Mutations in a nanobody designed against an antibiotic biosynthesis monooxygenase

The target is an antibiotic biosynthesis monooxygenase from Robiginitomaculaceae, or possibly one domain of it.

Target sequence: MYCLSYRFTLYTPTPANEAQFIACWSGITEFFKESGGALGSRLHKGEDGAFYAYAQWPDKKTFEAADEIIPNEKFMRLRMAWAELCRPSEVLWAGDVSADLLKNAAKQGAAE

Starting nanobody, numbered sequentially along the chain: QVQLQESGGGLVQPGGSLRLSCAASGFTLSNSIMSWVRQAPGEGREWVSTIDPIIDPIYYADSVKGRFTIARDNVKNTLYLLMDSLKSDDTAVYYCARERQSLNTPAYWGQGTQVTVSS

Predicted starting complex, target first:
């Protein structure tokens, strides 16, 4: 299982803009779960005020191949609204799972 | 394999024009969010322009609006940057970039082409 974490910094971190950012991020995440083979993601508001996502994919090939999915208009409108709300994301780390000690790890399926 | 190769840079006088090309291979350029980004000596990368694959909005940095035009040729799978009314401040290495669809950040870069504007 290939995993990555990345940080978002909003241009203007008001409660309204944060709510809109979460909505856009969620719609984009659901698109890749439905169409790109993504296994899911969690979005966190950090103690520093930035947003941090943790994402899971079956493997790096599936993650990269998601760039070849033909976007639709709904996806592109969400992505454009999203890009107006935050700076370009920063990838903090990426890698394969070496050990999984989360509760309910067996429900996530096997990935090496 | 995704590859991007820029060309068409060079030395030009102020007020001159250049056309940069970015040949893309390993993906369909017309299905991608594509950008031009430049880097002047001793500076960070500066976003220049973006073209969207579906709703076709085109975006420009304020510093280049009215002077630069982003375009694509889907038959040749090539992105262009047409630069008019060039200024010394436009001196930079120009990169073609493809954004990662799952993130709002460039993931694939060319090697860049040098543009030098000097009198």
């Amino acid at each position: 299982m290939y995993c990555l974490s990345y940080r978002f910094t909003l241009y203007t971190p008001t409660p309204a803009n944060e709510a809109q950012f979460i909505a856009c991020w969620s719609g984009i995440t659901e698109f890749f779960k439905e169409s790109g083979g993504a296994l899911g993601s969690r979005l966190h508001k950090g103690e520093d005020g930035a947003f941090y996502a943790y994402a899971q994919w079956p493997d790096k090939k599936t993650f990269e191949a998601a760039d070849e999915i033909i976007p639709n208009e709904k996806f592109m409108r969400l992505r454009m609204a999203w890009a107006e709300l935050c700076r370009p994301s920063e990838v903090l780390w990426a890698g394969d799972v070496s050990a999984d000690l989360l509760k309910n790890a067996a429900k996530q399926g096997a990935a090496e | 394999q995704v590859q991007l190769q820029e060309s068409g840079g060079g030395l030009v006088q102020p007020g001159g024009s250049l056309r940069l090309s970015c040949a893309a291979s390993g993906f369909t350029l017309s299905n991608s969010i594509m950008s031009w980004v430049r880097q002047a000596p001793g500076e960070g990368r500066e976003w220049v322009s973006t073209i969207d694959p579906i709703i076709d909005p085109i975006y420009y940095a304020d510093s280049v609006k009215g002077r630069f035009t982003i375009a694509r040729d889907n038959v040749k799978n090539t992105l262009y940057l047409l630069m008019d009314s060039l200024k010394s401040d436009d001196t930079a290495v120009y990169y073609c970039a493809r954004e990662r669809q799952s993130l709002n950040t460039p993931a694939y870069w060319g090697q860049g082409t040098q543009v030098t504007v000097s009198s």

All structures and changes in binding described here come from computation, and none has been measured.

The first variant, Q101R+S102V+Y108R, is predicted to bind much worse than the starting design, which remains the reference (the best design so far). In the original CDR3, Gln101 hydrogen bonds to the target's backbone at Ala66 and Ile69, Ser102 rests against target Phe32, and Tyr108 hydrogen bonds to target Asp67. The variant cannot be placed reliably on the target, and the loss cannot be assigned to any one mutation.

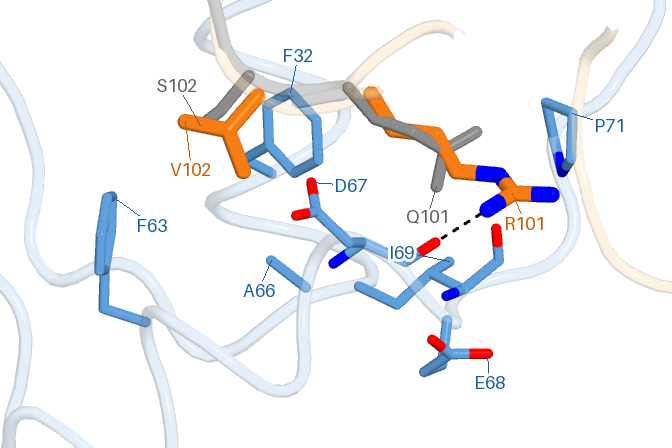
Q101R and S102V near target Phe32, Ala66, Asp67 and Ile69, with old side chains in gray, new ones in orange and target residues in blue. Throughout, dashed lines are the polar contacts of just the one model drawn; the text counts only contacts that most of the models share.

I54R, in CDR2, is predicted to bind better. The isoleucine lies against target Pro71, Asn72 and Met76, whereas the arginine lies against Ile70. Elsewhere, binder Val37 gains contact with target Pro88, and binder Asn104 with target Arg79, so the benefit may come from how the whole nanobody settles. This variant becomes the reference.

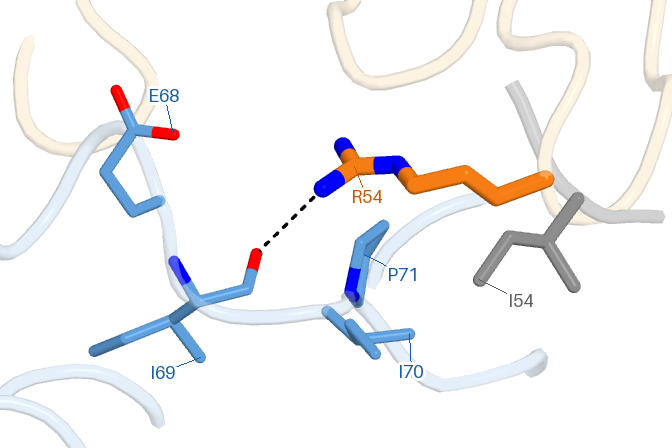
I54R beside target Ile70 and Pro71, with the old binder overlaid on the new pose.

Adding D52F improves predicted binding again. Binder Asp52 only grazes target Pro71 and Met76, while the phenylalanine sits against Met76, Arg79 and Met80. An aromatic ring probably suits this methionine-rich helix face better than a short, charged side chain. Binder Ile33 also gains contact with target Pro71 and Phe75. The reference now carries I54R+D52F.

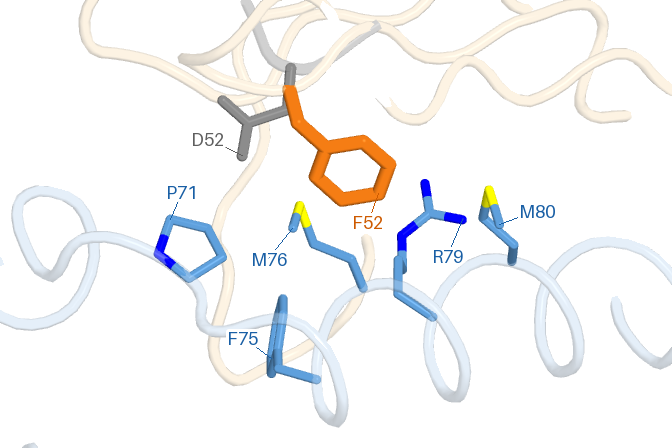
D52F with target Met76, Arg79 and Met80.

With S102V alone, the nanobody is predicted to bind much worse than the reference. Ser102 in CDR3 touches target Phe32 and Trp57, and valine also reaches Phe63 and Ala66, but the neighboring binder Leu103 loses target Leu4. The branched side chain may crowd this aromatic site and displace the loop, so extra contacts need not mean a better fit.

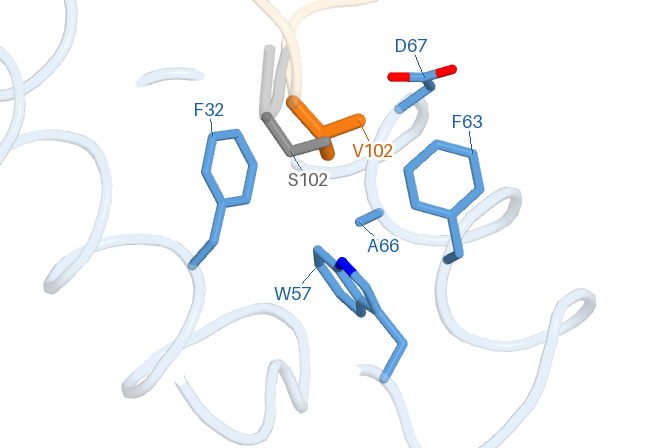
S102V among target Phe32, Trp57, Phe63 and Ala66.

Y59I also makes predicted binding much worse. Tyr59 in CDR2 covers target Met80, Ala83 and Glu84 and hydrogen bonds to Glu84. There is no dependable model of the variant complex, but isoleucine has neither a broad ring nor a side-chain hydrogen bond donor, which could account for the loss.

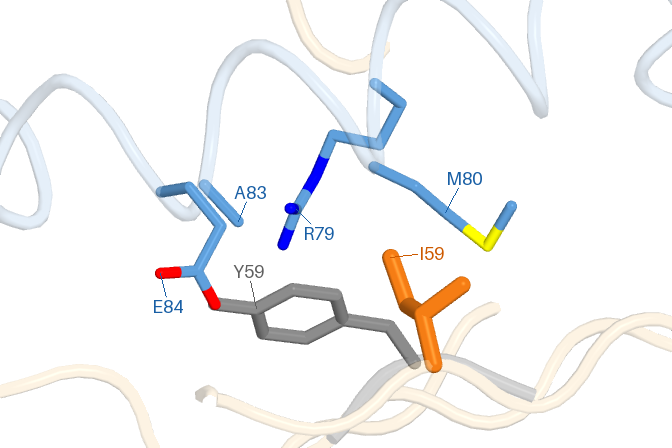
Y59I overlaid on the earlier design's pose, near target Met80, Ala83 and Glu84.

The variant I33E+R100E+N104D is predicted to bind far worse. In the reference, Ile33 in CDR1 touches target Pro71 and Phe75, while in CDR3 Arg100 forms a salt bridge with target Asp67 and Asn104 hydrogen bonds to target Arg79. The variant's placement is uncertain. Putting a charge on a nonpolar patch and facing Asp67 with another acid are both plausible costs, though neither is tested separately.

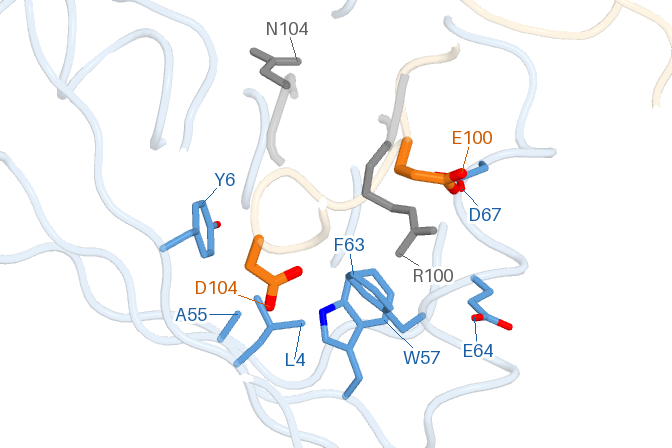
N104D and R100E overlaid on the earlier design's pose, with target Tyr6, Trp57, Phe63 and Asp67.

Predicted binding is much worse for F52D+P57I+T105V. Binder Phe52 and Pro57 both rest on target Met76 and Met80, and neither replacement keeps a stable contact. In CDR3, Val105 still touches target Ser89 but lacks the threonine's hydrogen bond to its backbone. New hydrogen bonds from binder Arg54 to the target's backbone at Asp67 and Ile69 apparently do not compensate.

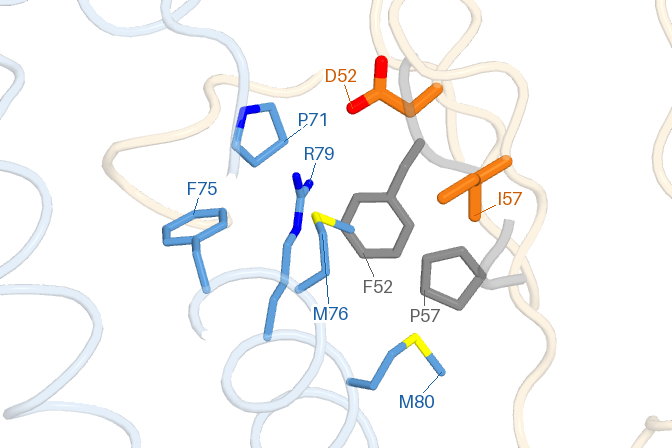
F52D and P57I with target Met76, Arg79 and Met80.

N104L leaves predicted binding about the same, and the reference is kept. Binder Asn104 hydrogen bonds to target Arg79 and touches Trp82. Leucine gives up Arg79, keeps Trp82, reaches Ile28 and makes a backbone-to-backbone hydrogen bond with Ser89, while binder Leu103 loses target Leu4. The gains and losses seem to cancel.

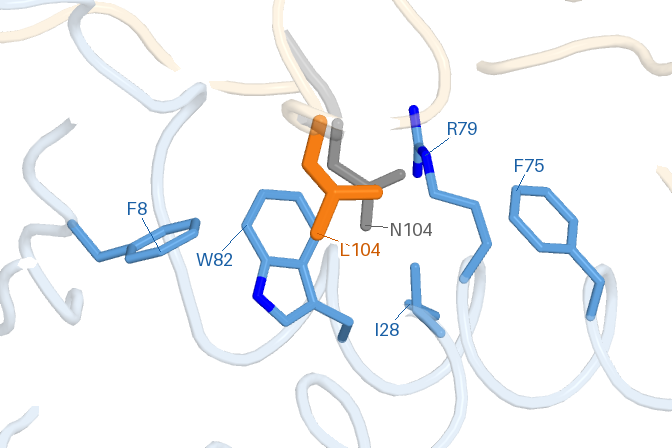
N104L near target Ile28, Arg79 and Trp82.

R100K is predicted to bind worse. Like the arginine, the lysine lies against target Phe63 and Asp67 and forms a salt bridge with Asp67, and binder Gln101 even gains a hydrogen bond to that residue's backbone. The contacts do not explain the decline.

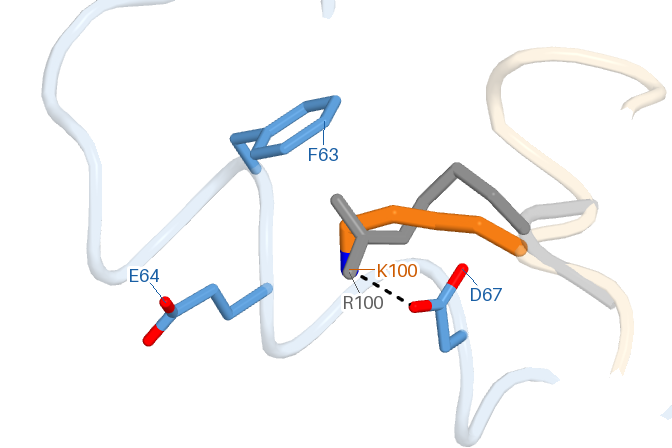
R100K beside target Phe63, Glu64 and Asp67.

S102Y gives a nanobody predicted to bind much worse. The tyrosine keeps the serine's contacts with target Phe32 and Trp57 and adds Tyr6 and Ala55, but binder Leu103 again loses target Leu4. That contact is also lost with N104L at no clear cost, so it is unlikely to be the whole reason. Taken together, valine and tyrosine suggest that this site has little room beyond a serine.

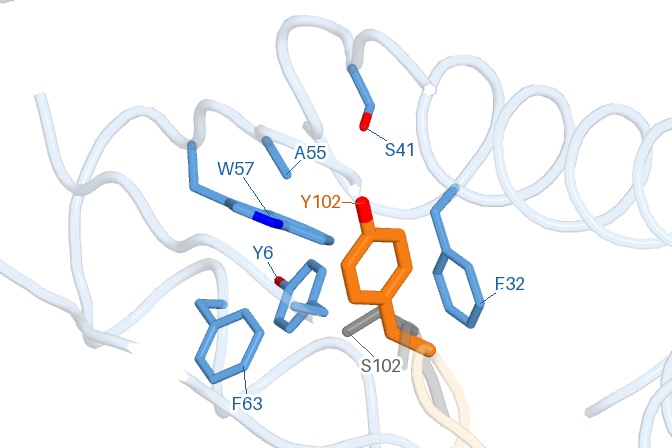
S102Y among target Tyr6, Phe32, Ala55 and Trp57.

With F52I, predicted binding is worse. The isoleucine touches target Pro71 and Met76 but not Arg79 or Met80, which the phenylalanine reaches, and binder Tyr59 loses its hydrogen bond to target Glu84. Being hydrophobic appears not to be enough here, and the breadth of the ring probably matters too.

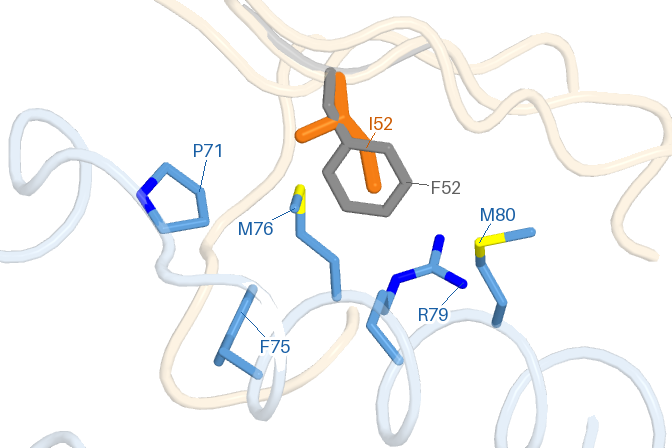
F52I with target Pro71, Met76, Arg79 and Met80.

S35R+P53V+Y59W is predicted to bind far worse. The nanobody shifts on the target. Binder position 35 trades a glancing contact with target Arg79 for one with Pro88, and Val53 loses the proline's contact with target Pro71. Binder Trp59 still touches target Met80 and hydrogen bonds to Glu84 but leaves Ala83, and binder Ile33 comes away from target Pro71 and Phe75. Which mutation drives the shift is unresolved.

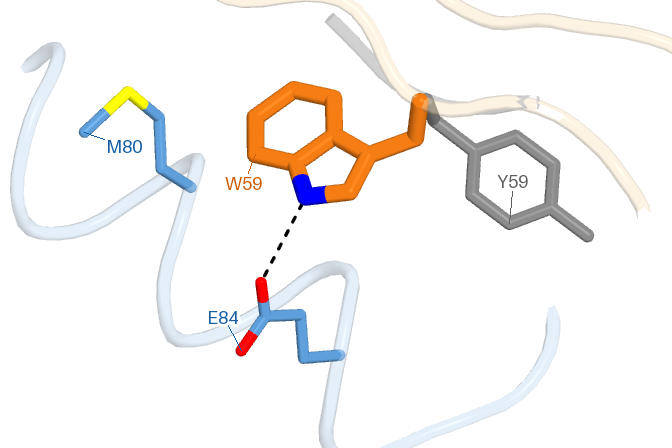
Y59W near target Met80 and Glu84, with the old binder overlaid on the new pose.

For N31R+L103G+N104L, predicted binding is essentially unchanged, and the mutations are not carried forward. Position 31 in CDR1 makes no lasting contact with either side chain. Binder Gly103 loses the leucine's contacts with target Leu4, Tyr6 and Phe63 but keeps its backbone hydrogen bond to Ser89. Binder Leu104 exchanges target Arg79 for Ile28 and adds backbone hydrogen bonding to Ser89. The backbone may matter more than the side chains along this stretch.

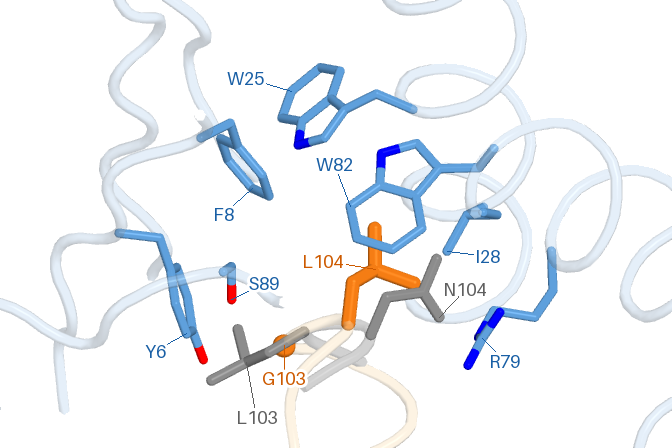
N104L and L103G with target Tyr6, Ile28, Trp82 and Ser89.

P57V+Y59W+N104L is predicted to bind better and becomes the reference. Binder Val57 keeps the proline's contacts with target Met76 and Met80. Trp59 covers target Met80, Ala83 and Glu84 as the tyrosine does, but hydrogen bonds to the Met80 backbone in place of Glu84. Binder Leu104 leaves target Arg79 for a nonpolar site formed by Phe8, Ile28 and Trp82. Since N104L alone is neutral, the gain probably involves the CDR2 mutations or the combination.

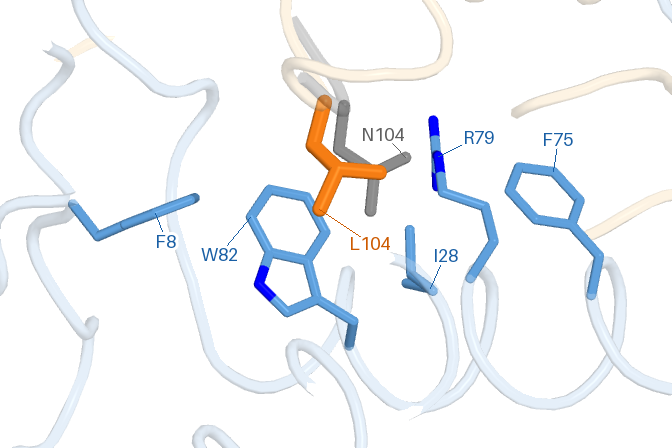
N104L among target Phe8, Ile28 and Trp82.

Against this reference, R100T is predicted to bind worse. Threonine still touches target Phe63 and Asp67 but cannot form the salt bridge, and binder Trp59 loses its hydrogen bond to target Met80. The missing charge may contribute, but lysine keeps the charge and also falls short, which points to something particular to arginine, such as its reach or flat guanidinium group.

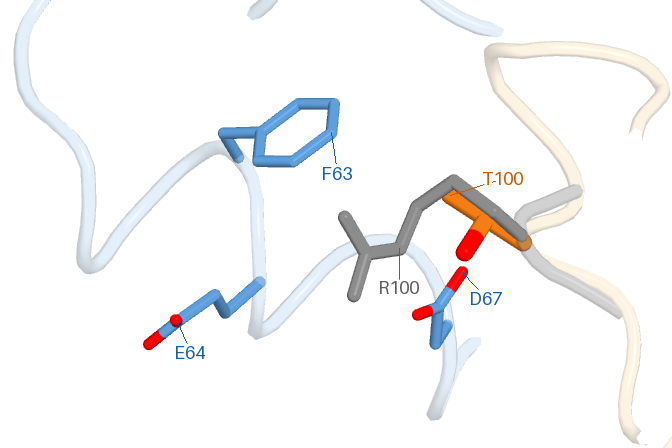
R100T beside target Phe63, Glu64 and Asp67.

L104I is predicted to bind about as well as the reference, which keeps its leucine. Isoleucine retains target Ile28, Trp82 and the backbone hydrogen bond with Ser89, and swaps Phe8 for Arg79. Binder Ser35 gains a hydrogen bond to target Arg79, while binder Trp59 and Asp62 lose theirs to target Met80 and Glu84, respectively. The site seems to accept either shape.

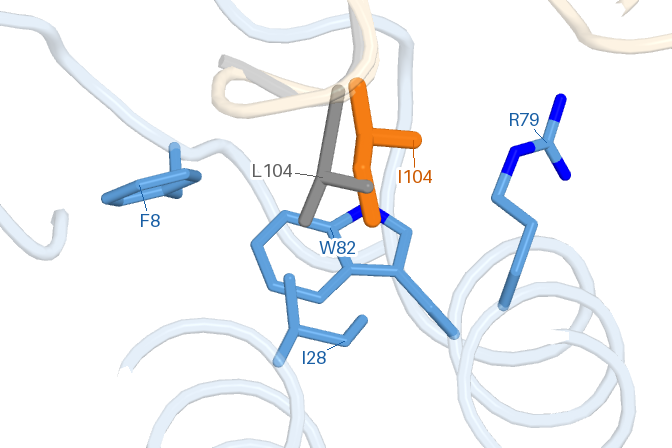
L104I with target Phe8, Ile28, Arg79 and Trp82.

The best design overall carries D52F+I54R+P57V+Y59W+N104L. It is predicted to bind much better than the starting nanobody, and its interface is modelled with confidence.

Final sequence: QVQLQESGGGLVQPGGSLRLSCAASGFTLSNSIMSWVRQAPGEGREWVSTIFPRIDVIWYADSVKGRFTIARDNVKNTLYLLMDSLKSDDTAVYYCARERQSLLTPAYWGQGTQVTVSS

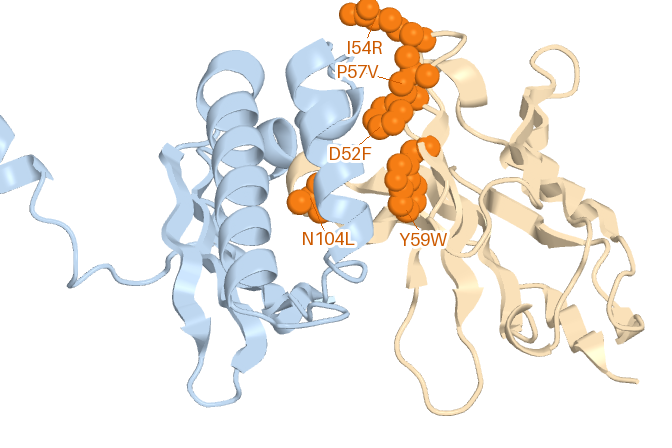
The whole final complex, with the target in pale blue, the binder in pale orange and side chains that differ from the start as orange spheres.

The predictions favor a binder whose CDR2 covers the target helix from Met76 to Glu84, with phenylalanine at 52, a compact nonpolar residue at 57 and an aromatic hydrogen bond donor at 59. They also prefer arginine to isoleucine at 54, although Arg54 has no steady target contact in the final model. Framework residues Gly44 to Trp47, which no variant tests, extend the interface to target Tyr11, Arg87 and Pro88.

In CDR3, the favored design pairs Arg98, Glu99 and Arg100 with target Glu68, Arg79 and Asp67, respectively, and keeps Gln101 hydrogen bonded to the target's backbone. A small serine suits binder position 102, while 104 accepts asparagine, leucine or isoleucine, and residues 103 to 105 hydrogen bond to target Ser89. The predictions argue against enlarging binder Ser102, replacing Arg100 even with lysine, or exchanging the rings at 52 and 59 for isoleucine.